# Nanobody variants against Syd from Sodalis

The target was the protein Syd from Sodalis. Its site for the binder, a 120-residue nanobody, combined a helical face, hydrophobic strand residues and loops rich in acidic side chains.

Target sequence: MRENRDPAAALALADFTARYVEYWRQTTGGLPVSHGVSDIPSPCVVGGDGDAVYWQPRPAAPDQTLAGVERALALRLQPAAQAYYCSQYAGDMPAAFEGEPLELVQVWSESDFVRVQENLIGHLLMQQRLRQTPTLFIGTTASELTIISLCNLSGQVLREQVGGKRREVLAADLAGFLTRLAPRLPG

Starting nanobody: QVQLVESGGGMVQPGGSLRLSCAASGFTSILYSMSWVRRAPGKGPEWVSDINFYSVVTWYADSVKGRFTISRDNAKNTLYLQMNSLKPEDTALYYCARRKRDDSITSAHWGQGTQVTVSS

In silico complex, binder last:
Amino acid sequence: MRENRDPAAALALADFTARYVEYWRQTTGGLPVSHGVSDIPSPCVVGGDGDAVYWQPRPAAPDQTLAGVERALALRLQPAAQAYYCSQYAGDMPAAFEGEPLELVQVWSESDFVRVQENLIGHLLMQQRLRQTPTLFIGTTASELTIISLCNLSGQVLREQVGGKRREVLAADLAGFLTRLAPRLPG
Amino acid sequence: QVQLVESGGGMVQPGGSLRLSCAASGFTSILYSMSWVRRAPGKGPEWVSDINFYSVVTWYADSVKGRFTISRDNAKNTLYLQMNSLKPEDTALYYCARRKRDDSITSAHWGQGTQVTVSS
């Protein structure tokens, strides 16, 4: 049914997420913690303590898809983006690529998926107005306008400045990128 | 670290205009909705307006609709509030805030505020 997903990317995301959960267990003795989501229902929630929410990854709804984004923009999206945004619910995951900090953006809940789609559409519309090659963000950095993205033409993973000219290729594809990530704790 | 610095407040006569600015830094703004929130003397916070990064979704409190316009310049990482037809009731300390997820208020970050005073 949704054979337009990149199975290698989906497996790499699940594998990184398992490494992230294990990293939390090894370093803290517990499950991953997210803040700022204690007032948002999610299948991921295991428990809470004040604003701290303990979570585990959960499969996304089987019919979750980026087809609405594709229709809105008359643009076919990379299958890796479908795998990335439609295979699981999780909290955002701090990580590092070759020692450089980043945070993987995740979908927290079914309602949060609406936000993700709106942001993807807005990003792509901005790029159309600027006549830039379309990219699909997947992560943030410490820099205000520097993101981690998936090139919609090539499938490469990039570090880029939003709206700017600077783009650095980090990996040939999303699966390769995720395999090379190291988990980090927040902060 | 996250920094939100408001400016552009001041004293103005009723019917006048002001433009508030919020310089943002220390976070990747693509994920965040930005808000203007005000606190009038002796009152609690009132949400004035919201905007997402791409300016596709905006919201205004009924008390300011048609008079205030929120906007953002992502190249400058700056949020604006154009305030027209100001009334004495608009007198308040105006704060810039950011939120990552629109349905969560528990992790909002706040600036220090800029004072707007509307009086004769």

All structures and binding outcomes here were computer predictions, and none was measured. Residues were numbered sequentially along each chain, without an antibody scheme. Each step made one replacement in the incumbent, the best design so far, and was judged against it.

Step 1. Y54L replaced a CDR2 tyrosine that lay against target residues N119, G122, H123 and M126 and hydrogen-bonded to H123. The change was predicted to diminish binding. No reliable pose emerged, but leucine probably kept some hydrophobic contact while giving up the broad ring and its hydroxyl.

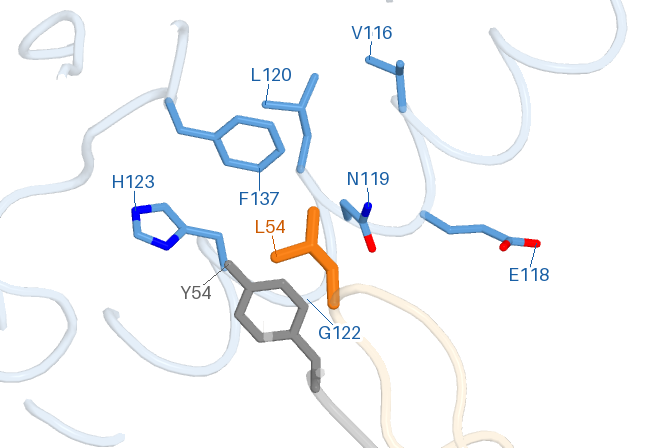
Y54L is overlaid on the incumbent's pose near target N119, G122 and H123, with the old side chain gray, the new one orange and target residues blue. These views use one predicted model apiece and draw its polar contacts as dashes; some don't hold up in repeat predictions, and the text doesn't count them.

Step 2. S107I enlarged a CDR3 serine that rested against target G36. Predicted binding diminished sharply, and the variant could not be placed with confidence. A close approach to the target's backbone may have left too little room for a branched side chain.

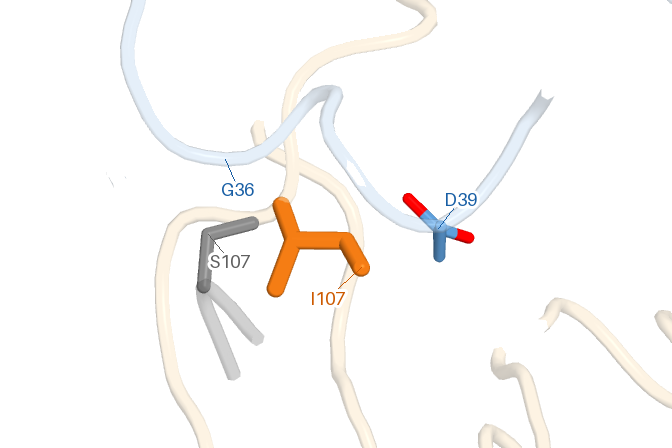
S107I is shown beside target G36 and D39.

Step 3. K100S removed a CDR3 lysine that formed salt bridges with target D92 and E103. This was predicted to diminish binding greatly. The new geometry was uncertain, but a short, neutral serine could not supply those charge pairs, which likely explained the loss.

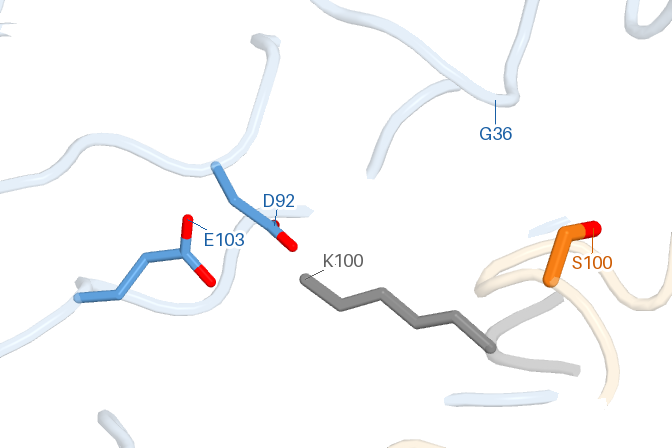
K100S is overlaid on the incumbent's pose with target G36, D92 and E103.

Step 4. Y54E put glutamate in place of the binder's ring on target N119, G122, H123 and M126. Modelled binding was greatly diminished, with no dependable pose. Besides losing aromatic packing, the variant may have paid to strip water from a charged group.

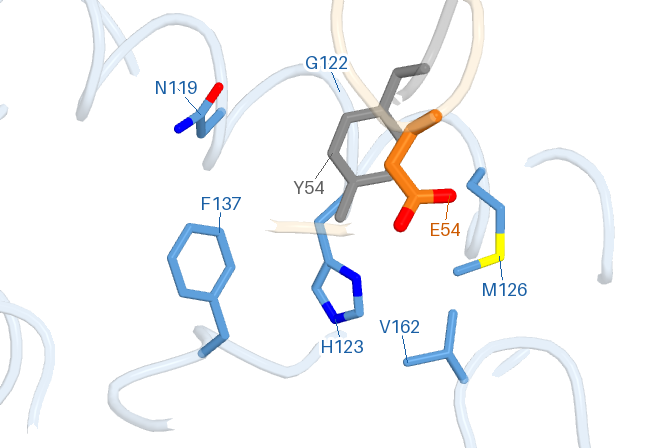
Y54E appears with target N119, G122, H123 and M126.

Step 5. I30K changed a CDR1 isoleucine nestled against target F137 and I147. The replacement was predicted to diminish binding by a wide margin. Its contacts could not be established, but those hydrophobic neighbours would presumably offer little compensation for burying lysine's charge.

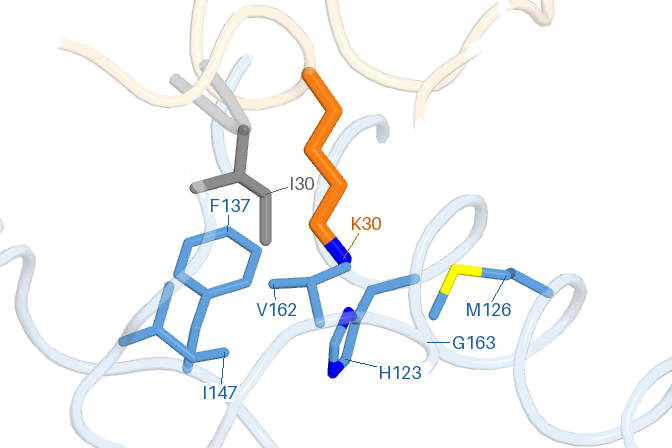
I30K is overlaid on the incumbent's pose near target F137, I147 and V162.

Step 6. Y54I tried a branched aliphatic residue where the binder's tyrosine met target N119, G122, H123 and M126. Expected binding diminished, and the pose was unresolved. Like leucine, isoleucine cost less than glutamate, suggesting that hydrophobic bulk did part of the tyrosine's job.

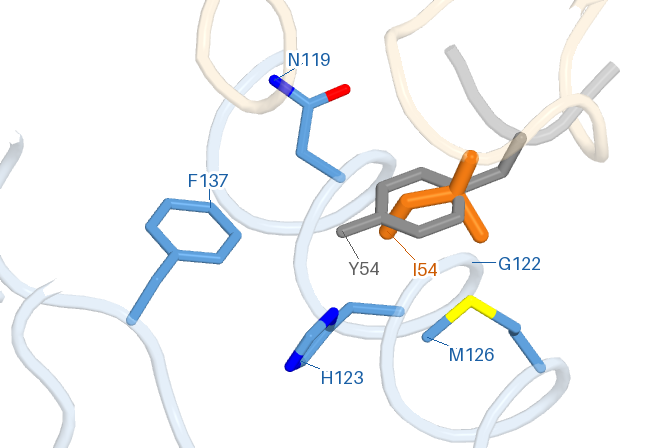
Y54I is drawn among target N119, G122, H123 and M126.

Step 7. S29T added a methyl group to a CDR1 serine whose backbone hydrogen-bonded to that of target E144. Predicted binding was essentially unchanged, so the incumbent stayed. Threonine only grazed target E144 and L145. Since the original contact ran through the backbone, the side chain may have mattered little.

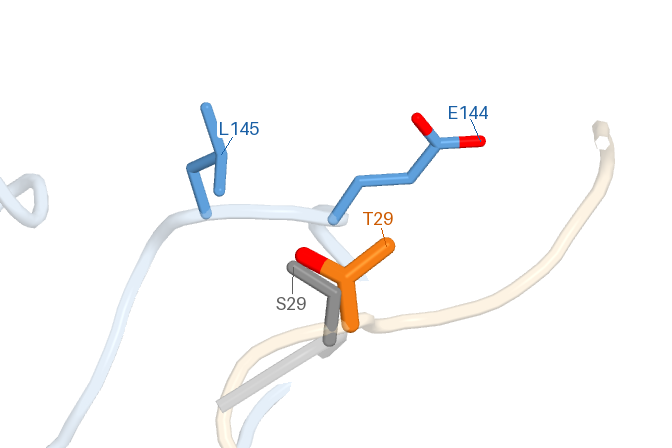
S29T is shown next to target E144 and L145.

Step 8. F53M exchanged a CDR2 phenylalanine that leaned on target L145 and V162. Methionine was predicted to diminish binding. No trustworthy pose was available, though a flexible chain plausibly covered this hydrophobic patch less well than a rigid ring.

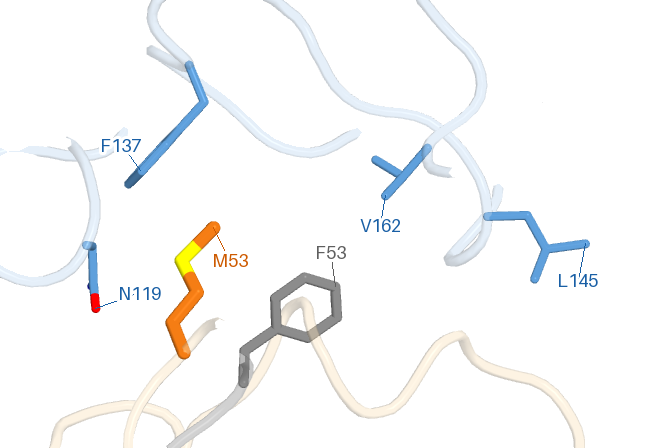
F53M appears with target F137, L145 and V162.

Step 9. T106H altered a CDR3 threonine that sat against target D39. Computed binding held about level, and the replacement was not kept. Histidine merely brushed D39, while binder S104 lost its packing on target I40 and binder I105 its backbone hydrogen bond to target D39. Binder R101 gained a hydrogen bond to the backbone of target Q106, perhaps offsetting those losses.

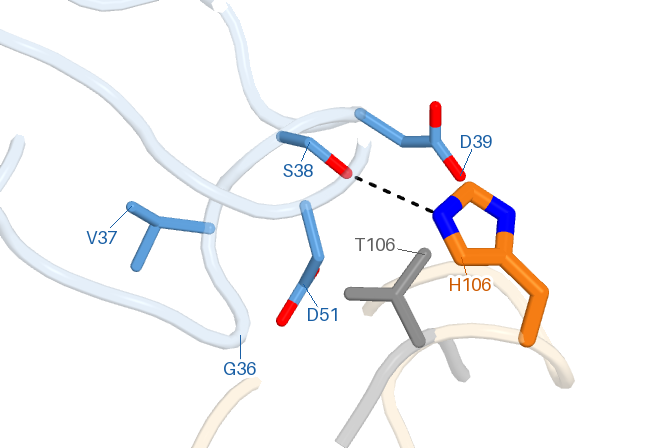
T106H is drawn beside the target loop from G36 to D39.

Step 10. R101K replaced a CDR3 arginine that contacted target V37, I40, D112 and R115. It also formed salt bridges with target D92 and D112, although its charge lay near that of R115. Lysine was predicted to diminish binding and gave no firm pose. Positive charge alone seemed insufficient, possibly because arginine's flat end group also supplied packing surface.

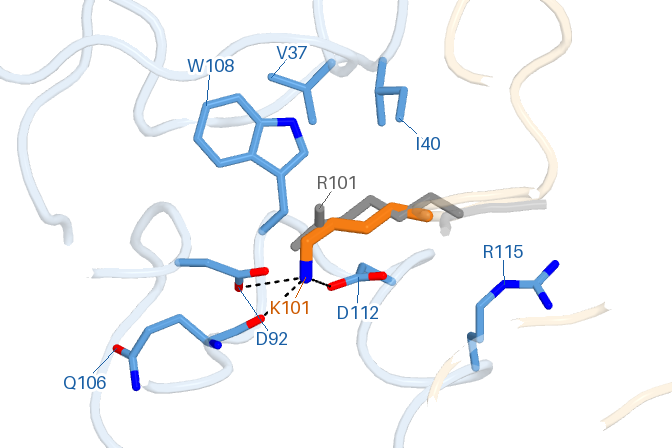
R101K is shown among target V37, I40, D92, D112 and R115.

Step 11. V56T swapped a methyl for a hydroxyl on a CDR2 valine that only skimmed target G122. The swap was predicted to boost binding, and this variant became the incumbent. Threonine made light contact with target E118 and G122. Such slight contacts did not explain the gain, though a polar group may have suited a partly exposed position.

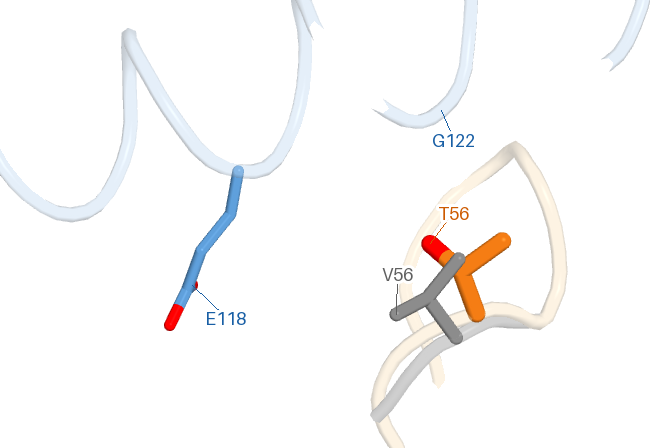
V56T appears beside target E118 and G122.

Step 12. Y54Q, made with binder T56 now in place, substituted an amide for the ring on target N119, G122, H123 and M126. It greatly diminished predicted binding and left the pose in doubt. Glutamine's lack of charge suggested that glutamate's result in step 4 had also reflected lost hydrophobic surface.

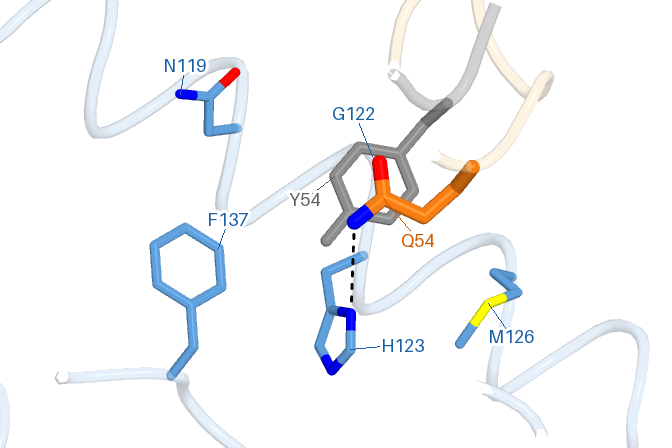
Y54Q is shown with target N119, G122, H123 and M126.

Step 13. Y54R brought a long, positive side chain to the binder position that covered target N119, G122, H123 and M126. Binding was predicted to diminish steeply. No convincing pose resulted, but the pattern implied that this surface tolerated polar side chains poorly, whatever their charge.

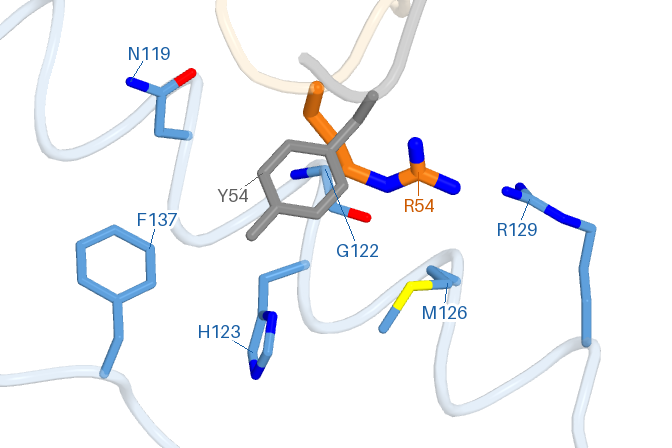
Y54R is overlaid on the incumbent's pose near target H123, M126 and R129.

Step 14. F53V shortened the binder side chain that touched target L145 and V162. Modelled binding diminished heavily, and the variant's placement was unreliable. Valine fared worse than methionine had, consistent with a need for reach as well as hydrophobicity.

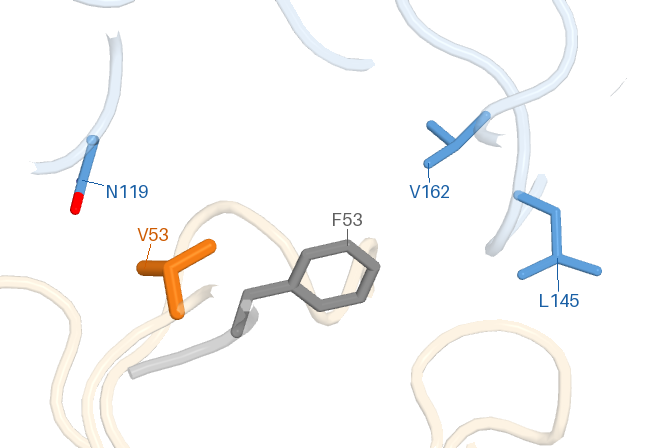
F53V is drawn with target N119, L145 and V162.

Step 15. R101N replaced the binder arginine, which in this incumbent lay against target V37, I40, W108, D112 and R115 and paired with the charges of D92 and D112. The prediction was for much diminished binding. New contacts could not be assigned, but the small, neutral asparagine probably sacrificed both packing and salt bridges.

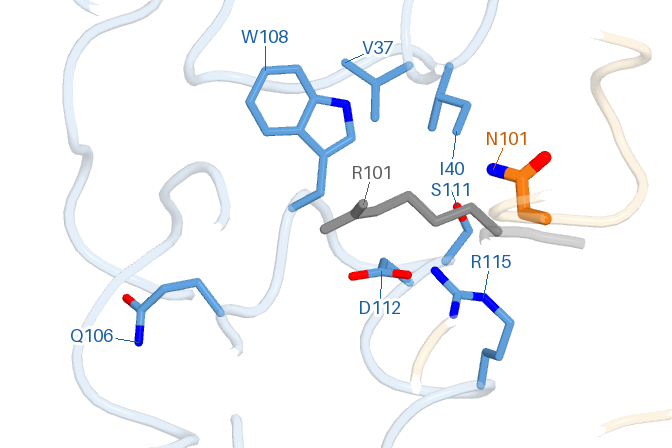
R101N appears among target V37, I40, W108, D112 and R115.

Step 16. D103R reversed the charge of a CDR3 aspartate that by then made only glancing contact with target D39. This boosted predicted binding and was carried forward alongside V56T. The arginine found no consistent partner, and binder T28 lost its packing on target T140 and its hydrogen bonds to the backbone of target T141 and S143. Direct contacts therefore did not account for the gain; a better overall charge near an acidic surface was one possibility.

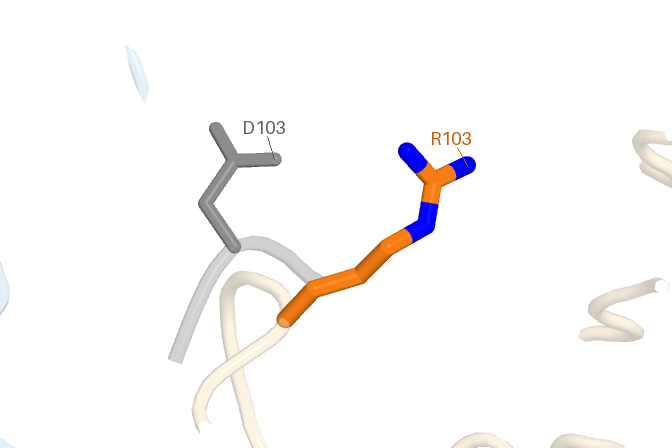
D103R is shown with no target residue close enough to be drawn.

Step 17. R101S trimmed the binder arginine, now touching target I40, W108 and D112, salt-bridged to D92 and D112, and still near R115. Serine was predicted to diminish binding severely. It touched only target D112, and binder K100 lost its salt bridge to target E103, although binder T28 recovered the contacts lost in step 16. The small side chain probably left too much of this pocket empty.

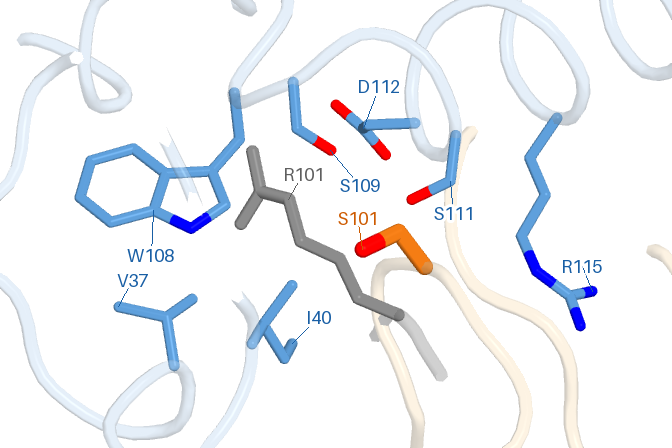
R101S is drawn with target I40, W108, D112 and R115.

Step 18. R101Y put an aromatic ring in place of the same binder arginine, with its packing on target I40, W108 and D112 and its salt bridges to D92 and D112. The replacement was predicted to boost binding and joined the incumbent. Tyrosine settled against target V37, I40, D112 and R115. Elsewhere, binder Y54 regained contact with target M126, binder S104 with target I40, and binder I105 its backbone hydrogen bond to target D39. A large, flat side chain without repulsion from target R115 apparently outweighed the salt bridges, a reading that also fitted the losses with lysine, asparagine and serine.

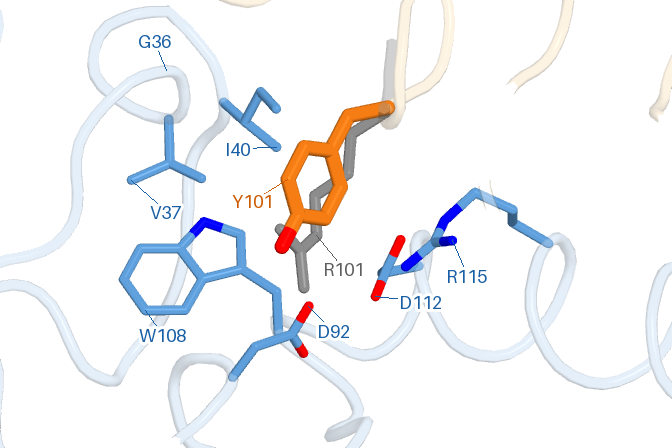
R101Y is shown among target V37, I40, D112 and R115.

The best design overall carried V56T/R101Y/D103R. Together, these replacements were predicted to boost binding greatly over the start, and the interface was modelled with confidence.

Final nanobody: QVQLVESGGGMVQPGGSLRLSCAASGFTSILYSMSWVRRAPGKGPEWVSDINFYSTVTWYADSVKGRFTISRDNAKNTLYLQMNSLKPEDTALYYCARRKYDRSITSAHWGQGTQVTVSS

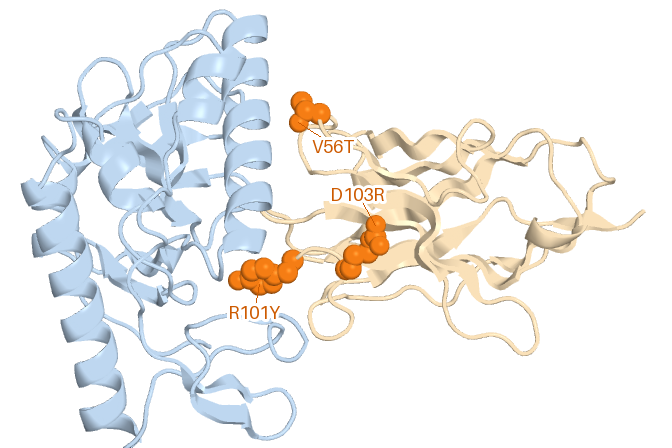
The whole final complex is shown with the target pale blue, the binder pale orange and the side chains that differ from the start as orange spheres.

Against this target, the predictions favored a binder anchored by aromatic and hydrophobic side chains. In CDR2, that meant Y54 on the target helix around H123 and F53 on target L145. Aliphatic substitutes diminished predicted binding at both, and the costliest choices were charged or amide residues at 54 and the short valine at 53. In CDR1, I30 suited the patch around target F137 and I147 far better than lysine did.

In CDR3, the predictions favored a positive K100 paired with target D92, a large, flat residue at 101, with tyrosine ahead of arginine, and a small S107 against target G36. Short polar residues at binder 100 or 101 and branched bulk at 107 were the things to avoid. At the binder's margins, threonine was preferred to valine at 56 and arginine to aspartate at 103, for less certain reasons, while positions 29 and 106 each tolerated the one alternative tried.